Y37 of the target, a BON domain-containing protein from Streptomyces, is a helical tyrosine offering both a ring to pack against and a hydroxyl for hydrogen bonding. The binder here is a nanobody, and both chains are numbered sequentially rather than by an antibody scheme.

Target: MPEGMLQGIVSRADLLKVFLRPDEDIEEEVRRTVVAYLFPAFSHAIHVNVHEGVVTLRGHVRDTSLVSVAVRLVRAVEGVVDVEPHLTGESTPPTSPESM

Starting nanobody: QVQLQESGGGLVQPGGSLRLSCAASGSIVSDLILGWYRQAPGKQREQVATILPSGSIYYADSVKGRFTISRDNAKNTVYLQMNSLKPEDTAVYYCNALDPDDESAPFPSWGQGTQVTVSS

Structure prediction before any mutation:
Amino acid sequence: MPEGMLQGIVSRADLLKVFLRPDEDIEEEVRRTVVAYLFPAFSHAIHVNVHEGVVTLRGHVRDTSLVSVAVRLVRAVEGVVDVEPHLTGESTPPTSPESM
Amino acid sequence: QVQLQESGGGLVQPGGSLRLSCAASGSIVSDLILGWYRQAPGKQREQVATILPSGSIYYADSVKGRFTISRDNAKNTVYLQMNSLKPEDTAVYYCNALDPDDESAPFPSWGQGTQVTVSS
Repeated sequence: MPEGMLQGIVSRADLLKVFLRPDEDIEEEVRRTVVAYLFPAFSHAIHVNVHEGVVTLRGHVRDTSLVSVAVRLVRAVEGVVDVEPHLTGESTPPTSPESM
Repeated sequence: QVQLQESGGGLVQPGGSLRLSCAASGSIVSDLILGWYRQAPGKQREQVATILPSGSIYYADSVKGRFTISRDNAKNTVYLQMNSLKPEDTAVYYCNALDPDDESAPFPSWGQGTQVTVSS
């Protein structure tokens, strides 16, 4: 069925399933626009799983200070319901006092 | 909110060089995740170069050794120096920025793009 808004032909739950973004499309966008953006050296080592709009990120990263940024970016992807980050790695680099 | 203005695109011969500039306002470039992306006709937008606040730099394999990302804190500007240009480098180039500490701006900011054309 194309993107019809026909009430009463099918249940509302069935219509939502038709209009919900496929998990595979969410996964590809997350991998391309978030993982490759923030962790380009680790893009092959980070597993992206999407189930009913819940995005799970697993793997190792060099700079864990970017994990909260990754969660924020993934949450902004259309169709994402929630984000479960399981990314581990090195500590956040200390703030540099370079202007002193 | 970070605002970005790109410049430096143009027509160049194969083997030539070009420097793209992206002037930022609303935030200090050393505090930002900064990147250059490109999109050729009929292709998806792809990462070219990224520089993190930590100073870590990442390049796409197709440009390593030919392109250099840098930033100038005094001018609040990020650059992409492009050397040994090839016809395959023809694309619209976009700079982007994300303030990792500004949760009120949940999306990267993008420039409008600047055309780079490499042809004889």

In the starting model, the target's Y37 is surrounded by the binder's I33 (CDR1), its own Y37 (framework), and N96, L98 and P108 (CDR3). Elsewhere, CDR2 meets the target's L66, P40 and A41, while CDR3 reaches its R72, L73 and A76. All structures and binding outcomes here are computer predictions, not measurements. Each variant is built on the running best and compared with it.

Assuming the binder acquires N96M, the complex is predicted to be less stable. The CDR3 asparagine rests against the target's Y37, whereas the methionine variant has no reliable docked position. A longer, nonpolar side chain may fit poorly beside that tyrosine.

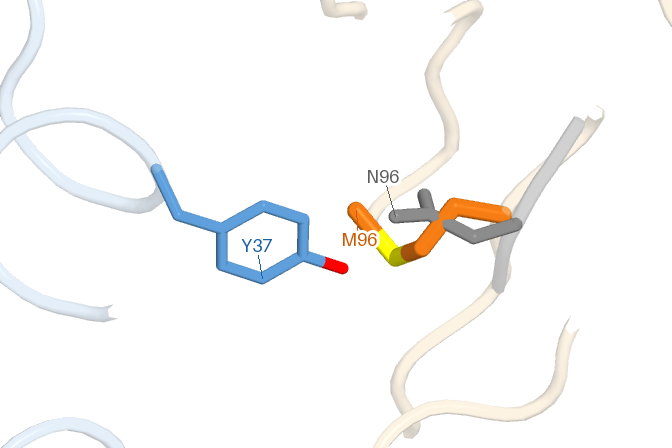
N96M overlaid on the earlier pose beside target Y37, with the old side chain gray, the new one orange and target residues blue. Here and below, any dashes link polar atoms that lie close in one sampled model; only those that persist from model to model count as bonds in the text.

The I33L/L98H variant, modelled with the target, is seemingly a weaker binder. Both original residues contact the target's Y37, and L98 also reaches its L73. The model cannot place the variant with confidence. Either the altered branching in CDR1 or the polar ring in CDR3 could be responsible.

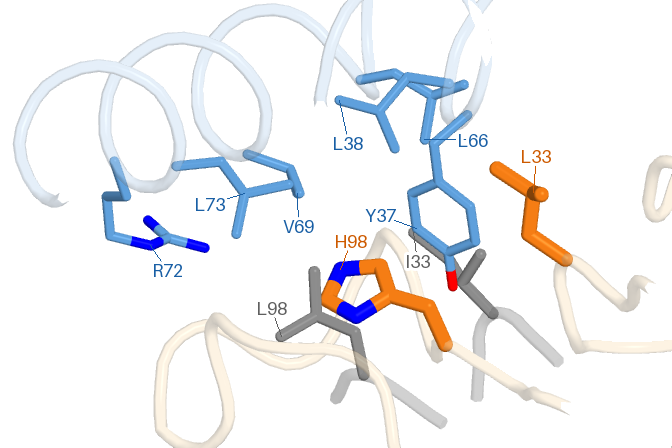
I33L/L98H with target Y37, L38, L66, V69, R72 and L73.

Variant F107Y is predicted to preserve affinity. Tyrosine lies against the target's A76 just as phenylalanine does, so the added hydroxyl appears to bring little to this CDR3 contact. The starting design remains the running best.

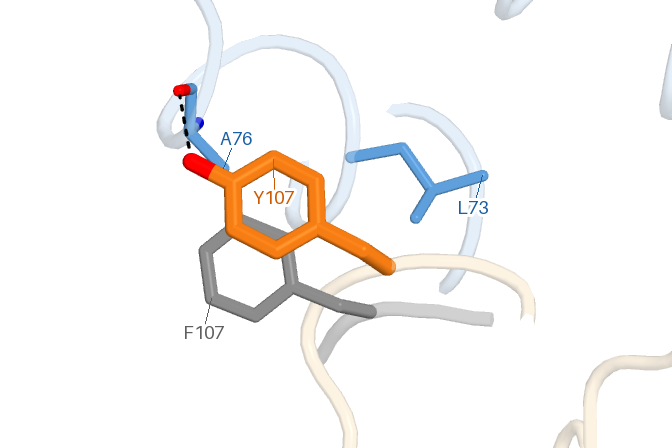
F107Y with target L73 and A76.

With S54L/D99G, the complex is expected to be less stable. S54 in CDR2 only grazes the target's D63, while D99 in CDR3 hydrogen-bonds through its backbone to the target's R72. No dependable binding mode emerges for the variant. Glycine could still make that bond but may loosen the loop, and the leucine could equally be at fault.

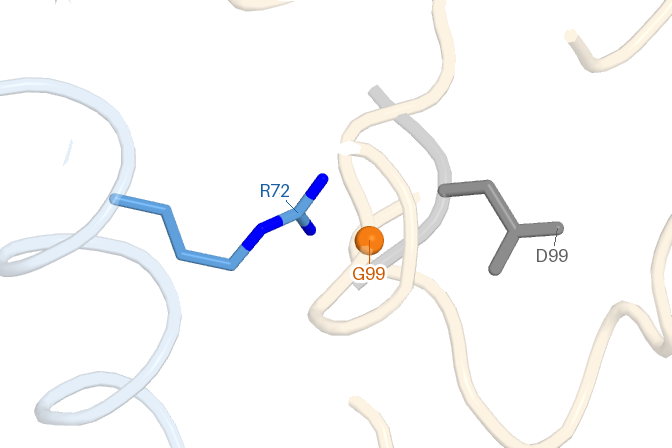
D99G with target R72.

The A97P variant is modelled as a weaker binder. A97 only brushes the target's Y37, yet with proline the docking becomes uncertain. Proline removes a backbone NH and restricts the chain, which may distort the base of CDR3.

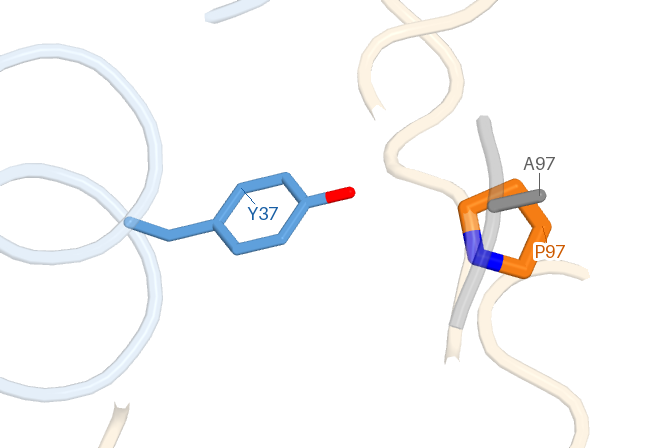
A97P overlaid on the earlier pose beside target Y37.

Variant L98W comes out as affinity-lowering in the prediction. Leucine bridges the target's Y37 and L73, and tryptophan yields no convincing complex. The indole may be too bulky for the space between them.

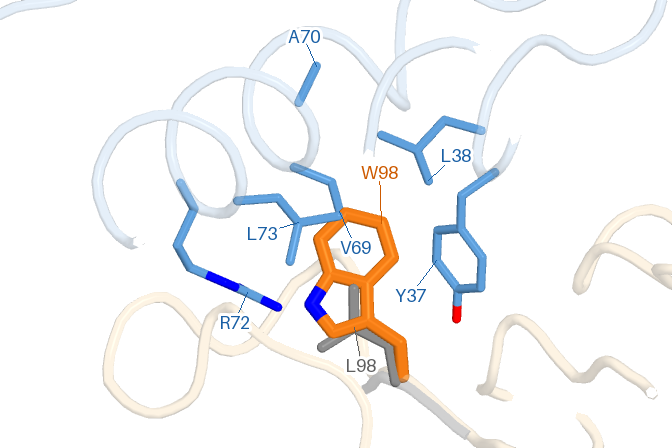
L98W overlaid on the earlier pose among target Y37, L38, V69, A70, R72 and L73.

If the binder takes on P108L, the predicted complex is less stable. The proline ring sits against the target's Y37, and with leucine the pose is no longer trustworthy. Proline probably supplies both a compact packing surface and rigidity late in CDR3.

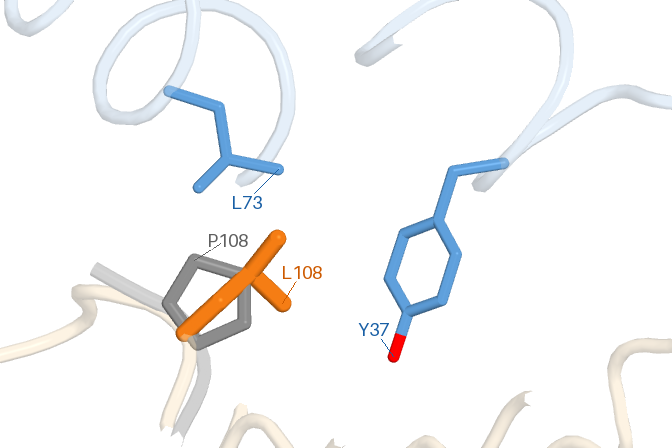
P108L with target Y37 and L73.

Modelled in complex, the L98G variant looks like a weaker binder. Glycine removes the side chain that spans the target's Y37 and L73, and the model finds no secure placement. Leaving this greasy spot empty seems no more useful than crowding it.

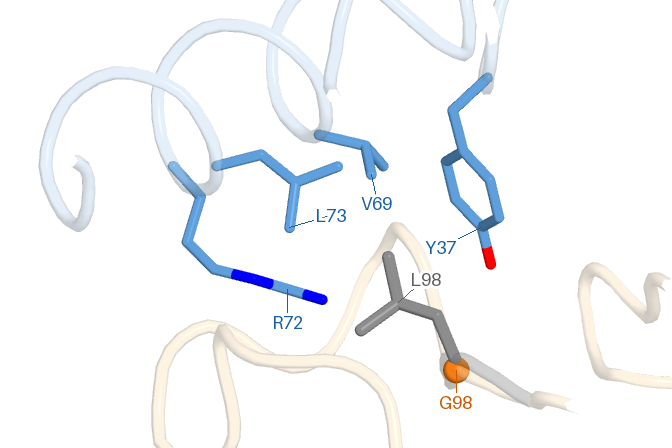
L98G overlaid on the earlier pose with target Y37, V69, R72 and L73.

Variant L98I is computed to lower affinity. Isoleucine matches leucine in size and hydrophobicity, yet leucine's contacts with the target's Y37 and L73 give way to an uncertain pose. Shape evidently matters too, and branching next to the backbone may be the problem.

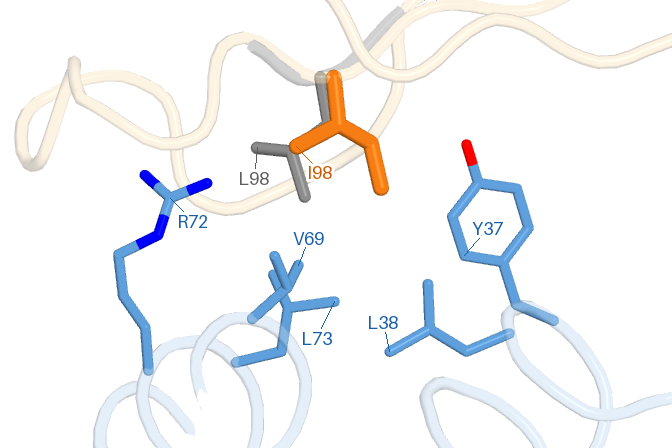
L98I with target Y37, L38, V69, R72 and L73.

Given F107R, the complex is predicted to be more stable, and this becomes the running best. The ring's contact with the target's A76 is gone, and arginine merely skims its L73. Meanwhile, the binder's A105 gains a backbone hydrogen bond to the target's R72. The benefit may therefore be indirect, with a flexible, water-loving side chain letting CDR3 settle differently.

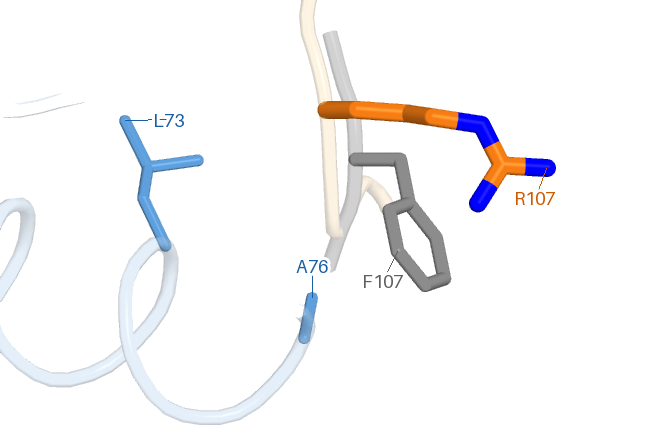
F107R with target L73 and A76.

The I33V/N96H variant appears, in the model, about the same as a binder. Both new residues keep their contact with the target's Y37, and histidine adds a hydrogen bond to it, but the binder's A105 loses its bond to the target's R72. These effects may cancel. Histidine, unlike methionine, keeps position 96 polar, which could be why it is tolerated. Neither replacement is carried forward.

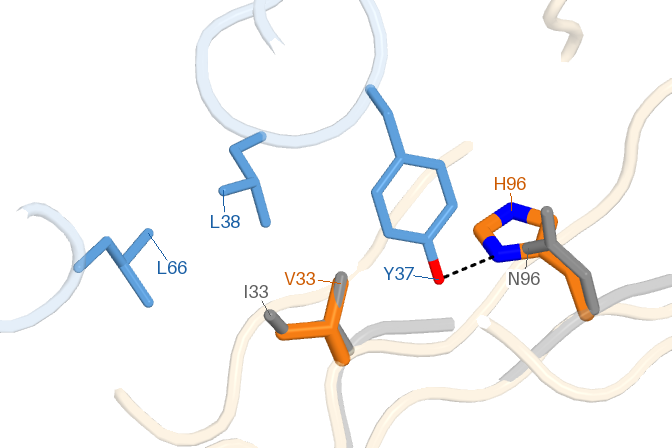
I33V/N96H with target Y37, L38 and L66.

Variant L98V is predicted to lower affinity sharply. Where leucine joins the target's Y37 and L73, valine leaves the model without a credible complex. It shares isoleucine's early branching and is shorter as well, so it plausibly fits worse across that gap.

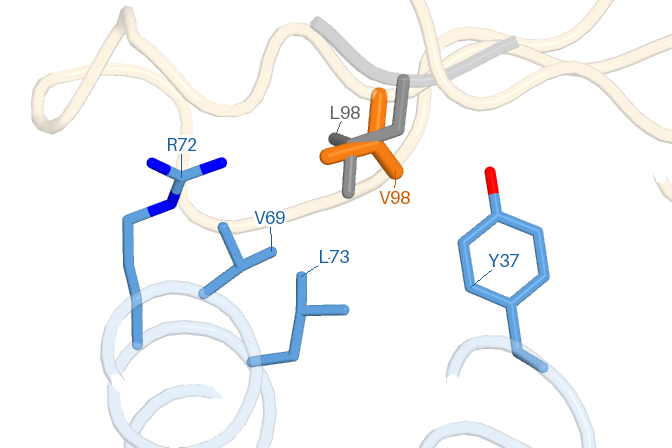
L98V with target Y37, V69, R72 and L73.

Assuming L52F/A105D, the modelled complex is more stable, and both replacements enter the running best. By this stage L52 in CDR2 hardly reaches the target's L66, whereas phenylalanine lies against both L38 and L66, a natural match of an aromatic ring to exposed leucines. D105 gives up alanine's backbone bond to the target's R72 and has no consistent partner. The contacts point toward F52, but neither replacement is tested alone.

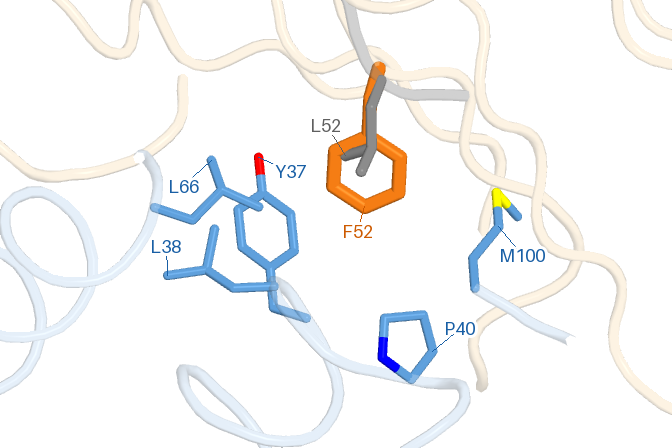
L52F with target Y37, L38, P40 and L66.

The P106N variant is modelled as a stronger binder and becomes the running best. Asparagine keeps proline's contact with the target's A76, and neighbouring D105 now forms a backbone hydrogen bond to the target's R72. The binder's framework Y37 comes away from the target's Y37, and its E103 from the target's R72. Releasing the proline's constraint may let the loop present its backbone better, outweighing those losses.

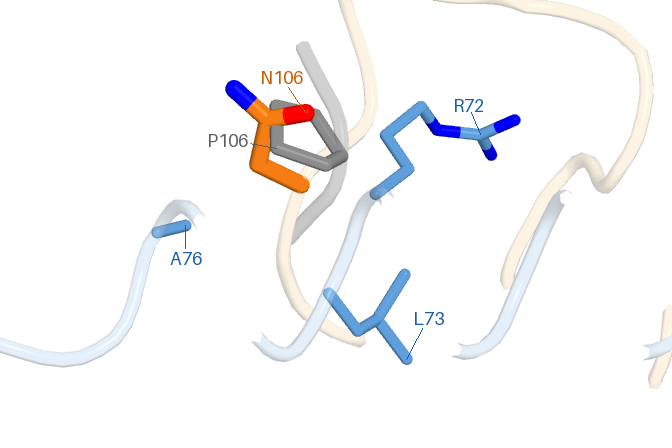
P106N with target R72, L73 and A76.

Variant L98M/P100Y is computed to be strongly affinity-lowering. Methionine retains the contacts with the target's Y37 and L73. Tyrosine keeps proline's backbone bond to the target's R72 and adds packing against its V69 and L66. However, the binder's D99, D102 and D105 all lose their backbone bonds to that arginine. Extra hydrophobic contact apparently cannot repay a disturbed loop. Losing the proline is a plausible cause, though the methionine cannot be cleared.

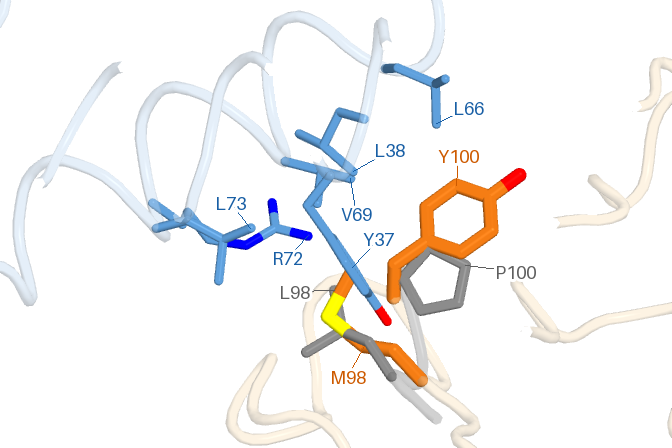
L98M/P100Y with target Y37, L38, L66, V69, R72 and L73.

With Y58R, the complex is expected to be much less stable. Arginine in CDR2 still touches the target's P40, and the binder's framework Y37 even regains contact with the target's Y37, so the contacts do not explain the drop. An aromatic face may simply suit a proline ring better than a flexible, charged chain does.

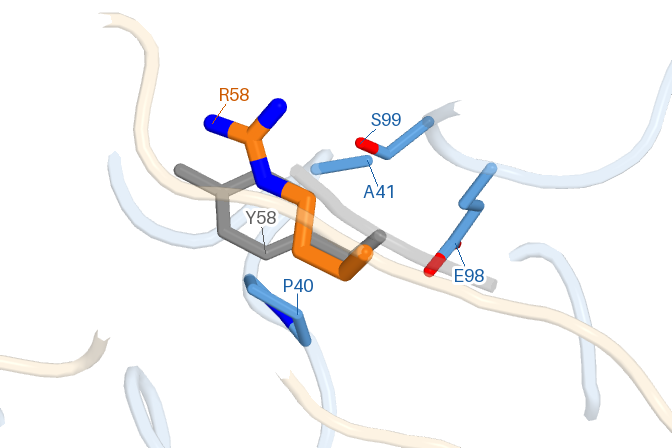
Y58R with target P40, A41, E98 and S99.

The best design overall carries L52F/A105D/P106N/F107R. It is predicted to bind far better than the start, with a confidently modelled interface.

Final nanobody: QVQLQESGGGLVQPGGSLRLSCAASGSIVSDLILGWYRQAPGKQREQVATIFPSGSIYYADSVKGRFTISRDNAKNTVYLQMNSLKPEDTAVYYCNALDPDDESDNRPSWGQGTQVTVSS

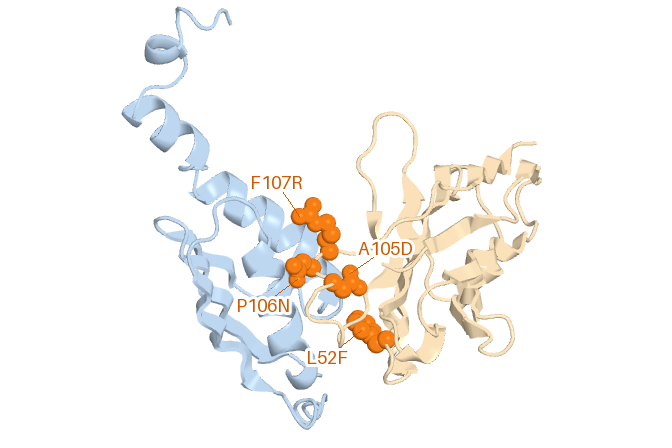
The whole final complex, with the target pale blue, the binder pale orange and side chains that differ from the start as orange spheres.

For this target, the predictions favor closely fitted nonpolar side chains around its Y37: leucine at binder position 98, which also reaches the target's L73, proline at 108, and isoleucine at 33, where valine is tolerated alongside H96. In CDR2, they favor aromatic rings, with F52 on the target's L38 and L66 and Y58 on its P40. The target's R72 is best met by the CDR3 backbone at D99, P100, D102 and D105, an arrangement that N106, against the target's A76, and R107 seem to support.

The same predictions argue against bulky, tiny or beta-branched residues at binder position 98, methionine at 96, proline at 97, leucine at 108 and arginine at 58. They also discourage adding hydrophobic contact at the cost of the backbone bonds to the target's R72.